Changes to a minibinder against a Spirochaetota response regulator

The target was a response regulator from Spirochaetota, possibly a single domain of the protein.

Target sequence: MQSQPRLLIVEDEPILALELKEDLHDAGFLVVEVVADADKVLSAFLKHRPDLVLMDIKLYGFRDGIDSAVQIRGFYATPIIFLSSYPEADVKDRLLRTAPYLYLEKPYDLARLKEAVLRLLPGASS

Starting binder: QIAEVRRLLRRVVRLFRRFLRKHPDKAGEPRRMFRELLEAIKRGDYGGFDRIARRLVRLIRRLMRQ

The two are predicted to dock like this:
């Protein structure tokens, strides 16, 4: 038996968040929280200490998902998967400080999402 | 109305995923239209969502037949 990987979702649109949560549950992952407010991402991260974060880049408000990832990097190297309908090239320079990360353009293939999560979690499951 | 948006979004995504597996080289315009679709959801424009979703399905089906 293995522990179920624990994932944090950052997405401010409820319909999109629910769809991603269901996709991840179907893939065998546990979603510990969905965070809609960029200002609450770091506190939710510290509360749950997830194994990986799924981060939508475009969030309402002053801060976006890349800003939230940079905040996490002030503390931990927990892997991040960015999800976006925009090409990675549009934000590539900003992403450099958020490694380790992967970037998935929406819509993503479910097998690719599962593979990306598993690839970033080497040794995270016992 | 939210349930209808979710059902239509699921159908669009399922079709698009099948398209991407078979014709990844043709995905440019469909991906741009999918971005417009997601933006419509985020601003609450569900009439625009419906119109964009239907156009996207027609585009994908046309490209799958070429």
């Amino acid at each position: 038996m293995q522990s179920q990987p624990r994932l944090l979702i950052v997405e401010d649109e409820p319909i999109l968040a629910l769809e991603l949560k269901e996709d991840l549950h179907d893939a065998g992952f546990l979603v510990v929280e969905v965070v809609a407010d960029a200002d609450k991402v770091l506190s939710a991260f510290l509360k749950h200490r997830p194994d990986l974060v799924l981060m939508d880049i475009k969030l309402y408000g002053f801060r976006d998902g890349i800003d939230s990832a940079v905040q996490i990097r002030g503390f931990y190297a927990t892997p991040i998967i960015f999800l976006s309908s925009y090409p990675e090239a549009d934000v590539k320079d900003r992403l450099l400080r958020t490694a380790p990360y992967l970037y998935l353009e929406k819509p993503y293939d479910l097998a690719r999402l599962k593979e990306a999560v598993l690839r970033l979690l080497p040794g995270a499951s016992s | 109305q939210i349930a209808e948006v979710r059902r239509l979004l699921r159908r669009v995504v399922r079709l698009f995923r099948r398209f991407l597996r078979k014709h990844p080289d043709k995905a440019g315009e469909p991906r741009r239209m999918f971005r417009e679709l997601l933006e419509a959801i985020k601003r609450g424009d569900y009439g625009g969502f419906d119109r964009i979703a239907r156009r996207l399905v027609r585009l994908i089906r046309r490209l799958m037949r070429q």

All structures and effects on binding described here came from computer predictions, not from laboratory measurements.

Trial 1 made the change R31N in the starting design, the first template, and predicted binding was greatly reduced. Arg31, in the binder's second helix, had lain against target Glu105 and hydrogen bonded to the backbone of target Lys106. With asparagine, the binder could not be placed reliably. The shorter side chain probably could not reach that backbone.

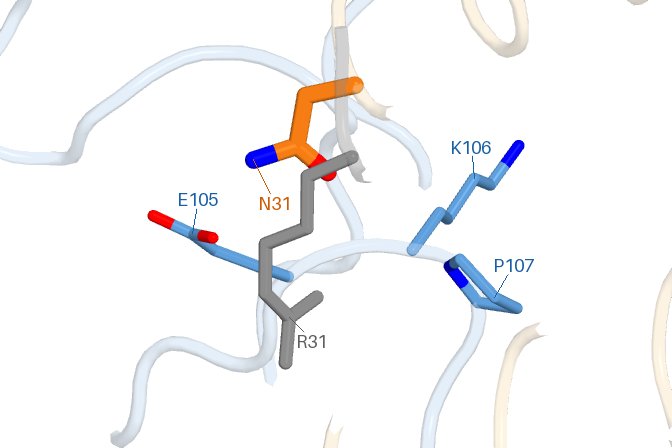
R31N beside target Glu105, Lys106 and Pro107, with the old side chain gray, the new one orange and the target's residues blue. Here and below, any dashes link polar atoms that lie close in one sampled model; the text goes by what most predictions agree on, which may be fewer bonds.

Trial 2 combined R17N+L20I+F34L, and the modelled interface deteriorated severely. Arg17, in the binder's first helix, had formed a salt bridge with target Asp23, hydrogen bonded to the backbone of target Tyr108, and rested on target Asp109 and Leu110. Binder Leu20 and Phe34 had both covered target Pro107, with Phe34 also touching target Lys106. No dependable complex emerged. The loss of charge and reach at position 17 was a plausible cause, but so was poorer packing around the proline.

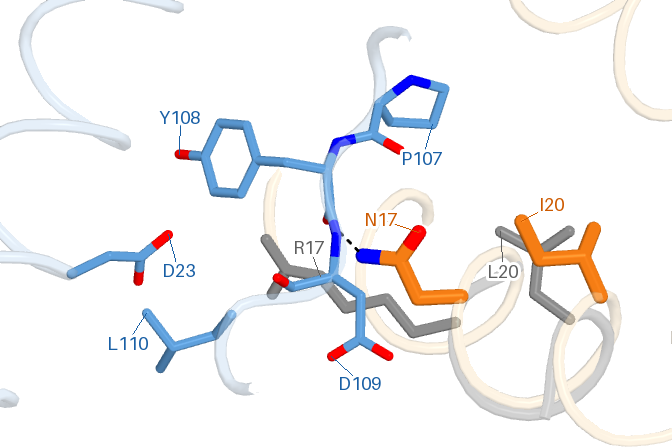
R17N and L20I near target Asp23, Pro107, Tyr108, Asp109 and Leu110.

With F34Y+L38K+Y46F in trial 3, computed binding went down. Binder Tyr34 stayed on target Pro107 but left target Lys106. Binder Leu38 had packed against that lysine, and its replacement put a positive charge beside it, which was probably repulsive. Position 46, in the binder's third helix, lost its faint contact with target Ile15. The salt bridges from binder Arg6 to target Glu19 and from binder Lys42 to target Glu11 also disappeared. No single change could be assigned the blame.

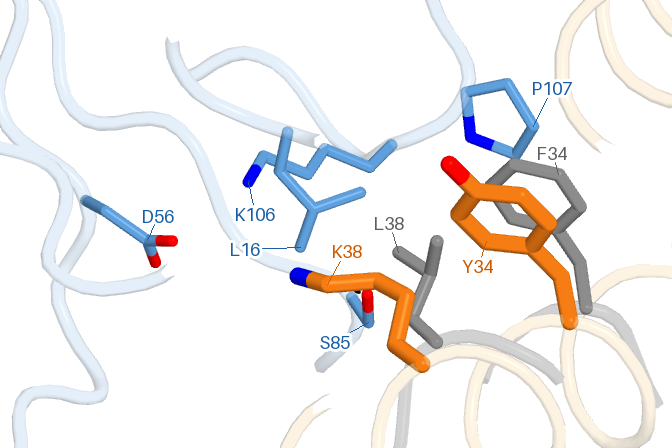
L38K and F34Y among target Leu16, Asp56, Ser85, Lys106 and Pro107.

Trial 4 tested R6Y, and predicted binding was essentially unchanged. Arg6, in the binder's first helix, had touched target Leu18 and paired with target Glu19 and Glu22. Tyrosine gave up these contacts and settled on target Ile15, which binder Ile2 and Val5 no longer touched. Meanwhile binder Arg10 reached Ile15, and binder Arg17 gained a salt bridge to Glu19. The gains and losses apparently balanced, and the template was kept.

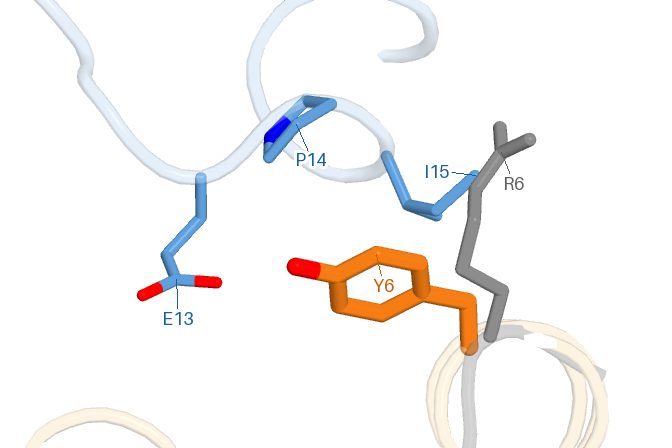
R6Y near target Glu13, Pro14 and Ile15, with the old binder laid onto the new pose.

The R31V+L38Q+E39D variant of trial 5 underperformed badly in silico. All three positions were in the binder's second helix, where Arg31 had bonded to the backbone of target Lys106, Leu38 had packed on that lysine, and Glu39 had made a salt bridge to target Lys58 and a hydrogen bond to target Tyr86. The variant's placement was too uncertain to interpret. Valine has no side-chain hydrogen bond donor, so the result agreed with trial 1, though the other changes may have contributed.

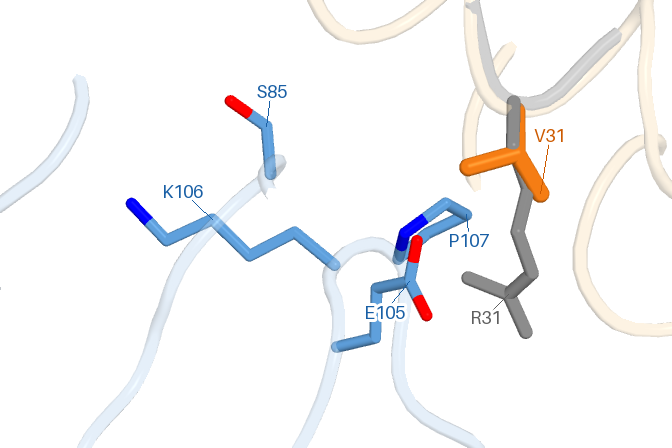
R31V near target Ser85, Glu105, Lys106 and Pro107, with the variant laid onto the earlier design's pose.

Trial 6 introduced I2V+L9F+L38V, and the modelled interface improved. Leu9, in the binder's first helix, had only grazed target Ile15, Leu16 and Glu19, whereas phenylalanine packed against Leu16 and Glu19. Binder Val2 kept the contact that isoleucine had made with target Ile15. Binder Val38 withdrew from target Lys106 and just brushed target Leu16 and Ser85. Elsewhere, binder Arg6 gained contact with Ile15, binder Ile41 lost it, and binder Lys42 came near the like charge of Lys106. The larger ring plausibly filled space against the target helix, but its effect was not isolated. This variant became the template.

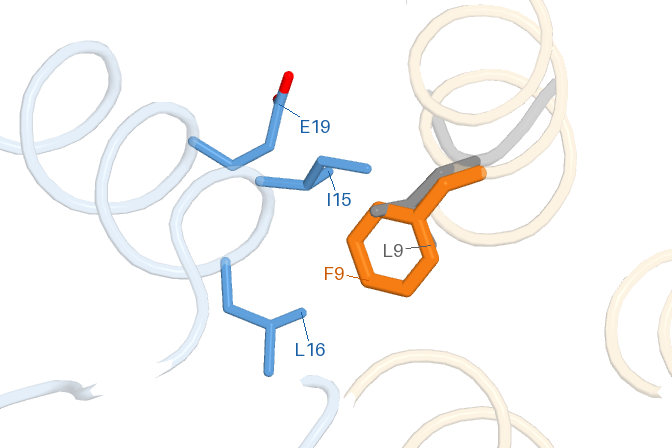
L9F against target Ile15, Leu16 and Glu19.

Trial 7 applied R31N to the new template, and computed binding again fell steeply. Binder Arg31 had still been touching target Glu105 and bonding to the backbone of target Lys106, and without it no credible binding mode was found. The changes from trial 6 had evidently not relieved the dependence on this arginine.

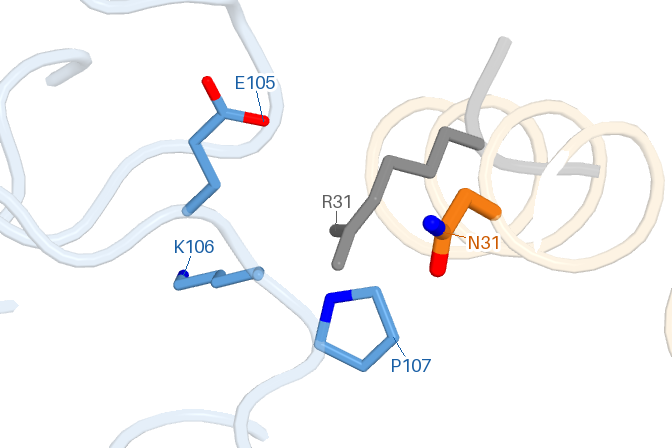
R31N next to target Glu105, Lys106 and Pro107.

V13S, in trial 8, was far inferior by the score. Val13, in the binder's first helix, had made only a glancing contact with target Pro107, yet the serine variant had no reliable placement. So small a contact did not explain the loss. Valine may have supported the binder's own packing or sheltered the interface from water, roles that a small polar residue would fill poorly.

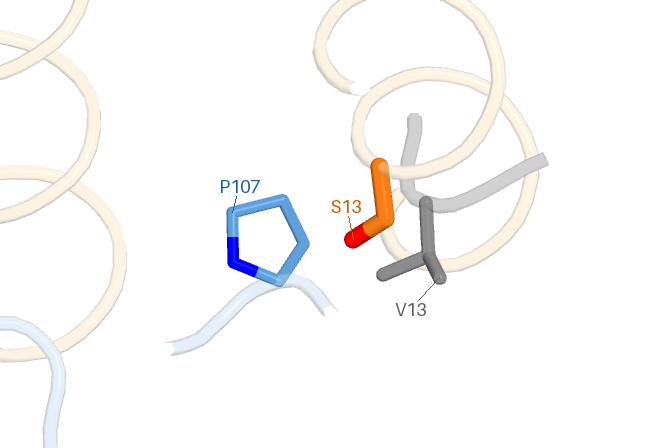
V13S near target Pro107.

In trial 9, R31K reduced predicted binding. Binder Lys31 kept the positive charge but only skimmed target Glu105, and the hydrogen bond to the backbone of target Lys106 was gone. The loss was milder than with asparagine. This suggested that length and charge helped, while arginine's broad guanidinium group, with its several donors, suited the backbone best.

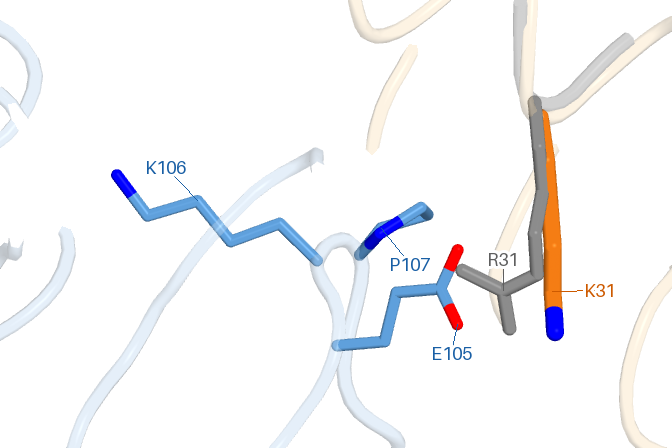
R31K alongside target Glu105, Lys106 and Pro107.

Trial 10, L20T, underperformed the template in silico. Binder Leu20 by then touched target Pro107 only lightly, and threonine made no consistent contact with the target. A longer nonpolar side chain may have helped enclose the proline. Threonine's lower tendency to form helices could also have mattered.

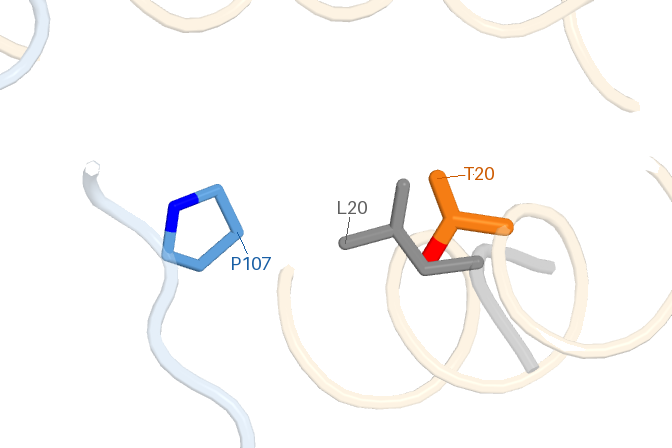
L20T near target Pro107.

Under R10K+V38F+K42Q in trial 11, the modelled interface deteriorated sharply. Binder Arg10 had paired with target Glu19 and Glu22. Lys42, in the binder's second helix, had formed salt bridges with target Glu11, Asp12 and Asp56, packed on target Glu13, and hydrogen bonded to the backbone of target Lys58. The variant yielded no trustworthy complex. Neutral glutamine would leave that acidic cluster without its countercharge, and phenylalanine at binder position 38 might have crowded target Leu16 and Ser85, but the effects could not be separated.

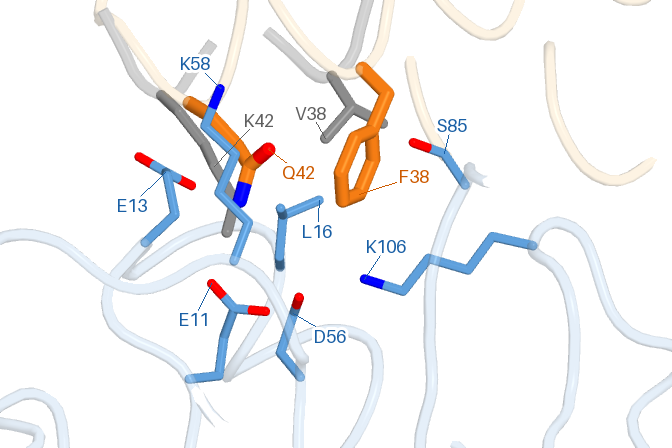
K42Q and V38F among target Glu11, Glu13, Leu16, Asp56, Lys58, Ser85 and Lys106.

Trial 12 brought together V38R+E39I+K42P, and computed binding went down by a wide margin. The binder's position on the target became uncertain, and each change offered a possible reason. Arginine at 38 added bulk and positive charge near target Lys106. Isoleucine at 39 could not reproduce the polar bonds to target Lys58 and Tyr86. Proline at 42 removed the charge facing the acidic cluster and could have distorted the helix.

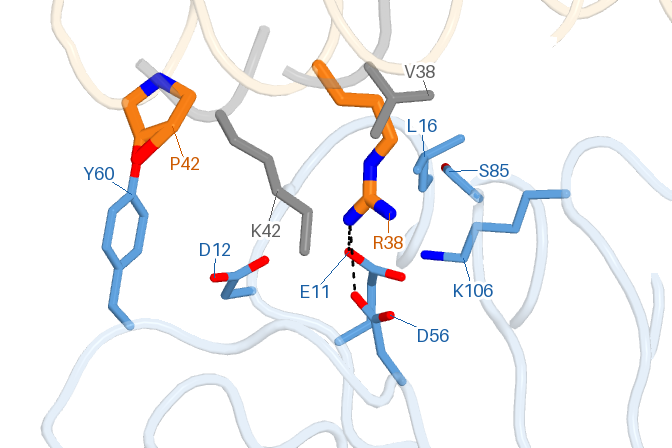
V38R and K42P near target Glu11, Asp12, Leu16, Asp56, Tyr60, Ser85 and Lys106.

I41A was inferior by the score in trial 13. Ile41, in the binder's second helix, had rested on target Glu13. Alanine kept that contact, and binder Tyr46 even gained a hydrogen bond to the same glutamate, so the contacts alone did not account for the decline. A methyl group probably buried less surface than isoleucine had.

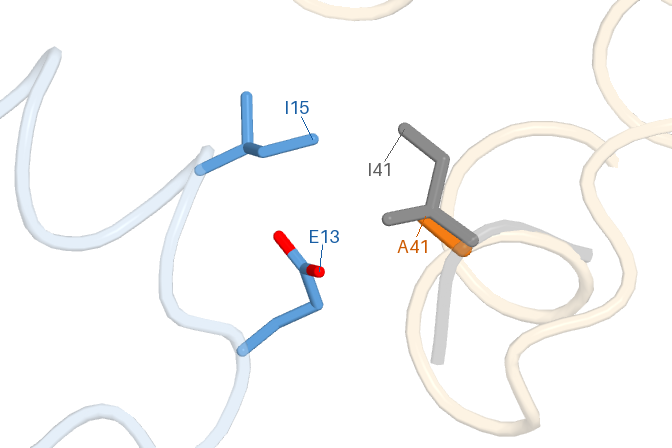
I41A beside target Glu13 and Ile15.

Trial 14 tested R6Q+R35I+E39K, and predicted binding was much reduced. Binder Arg6 had lain across target Ile15 and Leu18 while pairing with target Glu19 and Glu22, and binder Arg35 had packed on target Ser85 and Tyr86. The charge reversal at binder position 39 replaced a partner of target Lys58 with a residue likely to repel it. No convincing arrangement of the two proteins resulted. Since tyrosine had been tolerated at position 6, the second-helix changes were the likelier culprits, although none was tested alone here.

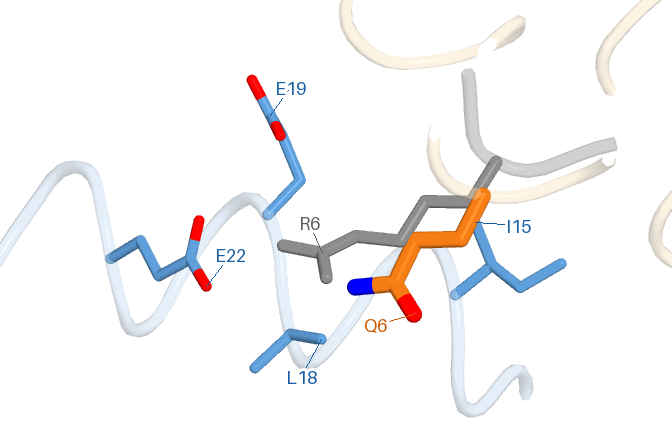
R6Q near target Ile15, Leu18, Glu19 and Glu22.

With V2L+F34Y+E39D in trial 15, the modelled interface deteriorated. Binder Leu2 made weaker contact with target Ile15 than valine had. Binder Tyr34 still covered target Lys106 and Pro107. Binder Asp39 preserved the salt bridge to target Lys58 and the hydrogen bond to target Tyr86, but no longer packed on the lysine. Small packing losses may have added up. F34Y had also featured in the decline in trial 3, again in company, so a cost from its hydroxyl remained only a possibility.

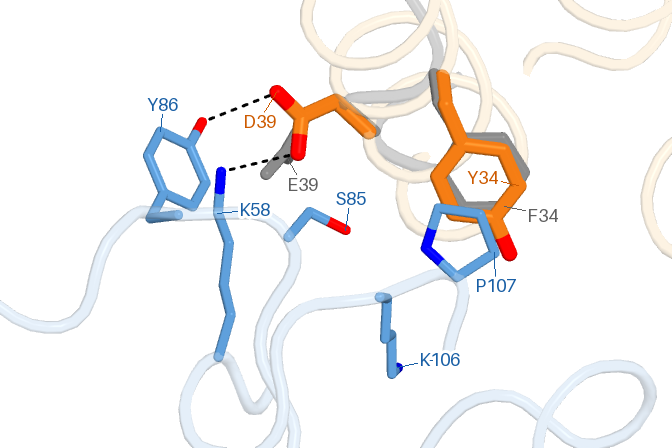
F34Y and E39D near target Lys58, Ser85, Tyr86, Lys106 and Pro107.

The single change R35M in trial 16 underperformed heavily in silico. Binder Met35 packed on target Ser85 and Tyr86 just as arginine had, and binder Lys42 was no longer close to the like charge of target Lys106. Neither observation explained the drop. Arginine's charge or hydrogen bonding may have mattered, since in the starting design it had bonded to the backbone of Ser85.

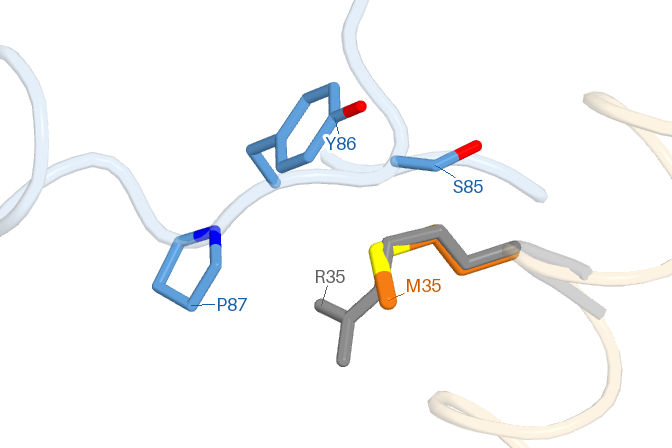
R35M against target Ser85, Tyr86 and Pro87.

Trial 17 made the change I41L, and predicted binding was improved. Binder Leu41 retained the contact with target Glu13 and also reached target Leu16, which binder Phe9 already touched. Leucine has the same size as isoleucine but branches farther from the backbone, which apparently fitted this nonpolar spot better. Together with the alanine result, this suggested that both bulk and shape counted. The variant became the template.

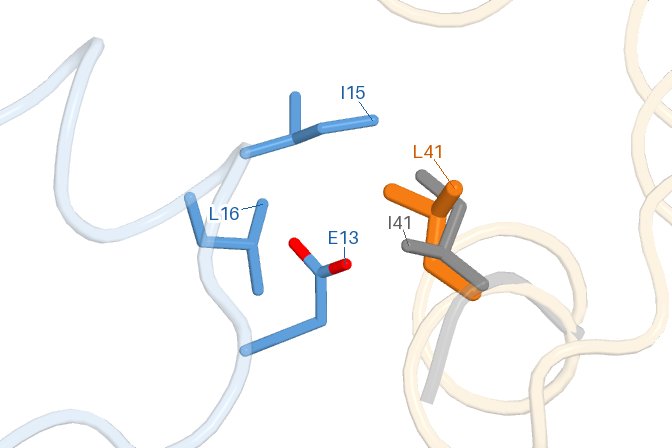
I41L beside target Glu13, Ile15 and Leu16.

F16Y+R17K+F34L, in trial 18, proved far inferior by the score. Binder Phe16 and Phe34 had both packed on target Pro107, while binder Arg17 had linked target Asp23 to the backbone of target Tyr108. The variant could not be positioned with any certainty. Lysine might have been unable to serve both partners, and altering both phenylalanines might have spoiled the fit around the proline, a residue that often packs well on aromatic rings.

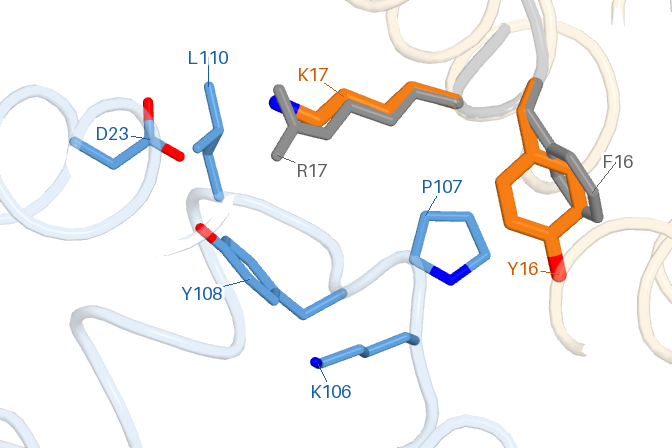
R17K and F16Y near target Asp23, Lys106, Pro107, Tyr108 and Leu110, with the variant laid onto the earlier design's pose.

In trial 19, R17Y sent computed binding far down. Binder Tyr17 packed on target Tyr108, Asp109 and Arg112 and hydrogen bonded to Arg112. It lost the salt bridge to target Asp23, the bond to the Tyr108 backbone and the contact with target Leu110. A new salt bridge from binder Arg31 to target Glu105 and a bond from binder Arg35 to the backbone of target Ser85 did not compensate. Arginine's particular pairing at position 17 therefore seemed to matter more than the added contacts.

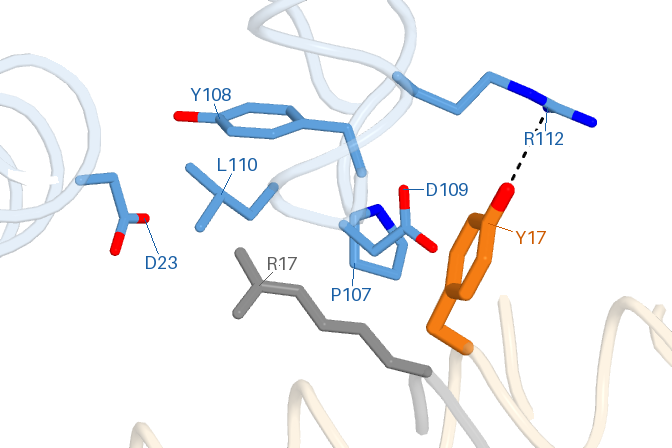
R17Y among target Asp23, Pro107, Tyr108, Asp109, Leu110 and Arg112.

The best design was the template from trial 17, carrying I2V+L9F+L38V+I41L. Its modelled interface was confidently predicted and far superior to that of the start.

Final binder: QVAEVRRLFRRVVRLFRRFLRKHPDKAGEPRRMFRELVEALKRGDYGGFDRIARRLVRLIRRLMRQ

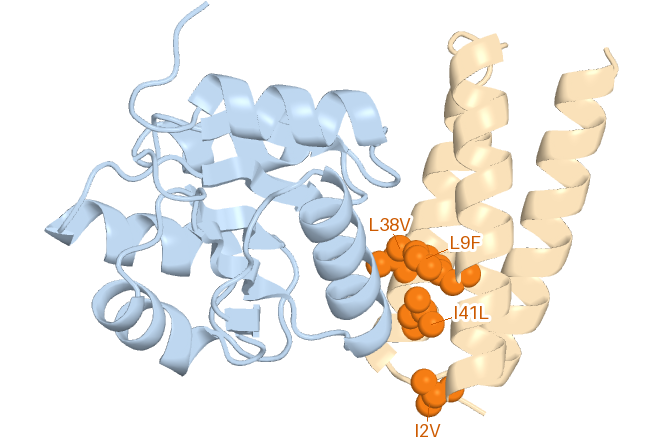
The whole final complex, with the target pale blue, the binder pale orange and the side chains that differ from the start as orange spheres.

Overall, the predictions favored a binder that combined long, positive side chains with well-fitted nonpolar ones. Single changes gave the clearest support to binder Arg17 at target Asp23 and the Tyr108 backbone, binder Arg31 at target Glu105 and the Lys106 backbone, and binder Arg35 at target Ser85 and Tyr86. Binder Lys42 in the target's Glu11, Asp12 and Asp56 cluster, binder Arg10 at target Glu19 and Glu22, and binder Glu39 at target Tyr86 also appeared worth keeping, though they were only changed in combinations. Binder position 6 accepted either arginine or tyrosine.

Around target Ile15 and Leu16, the predictions favored leucine at binder position 41 and, as a group, Val2, Phe9 and Val38. Around target Pro107, they favored keeping binder Val13 and Leu20 and, less certainly, Phe16 and Phe34. They argued against replacing the arginines at binder positions 17, 31 and 35, putting small polar residues at 13 or 20, or shrinking 41. On the evidence of combined changes, they also disfavored positive charge at binder position 38 or 39 and loss of the charge at 42.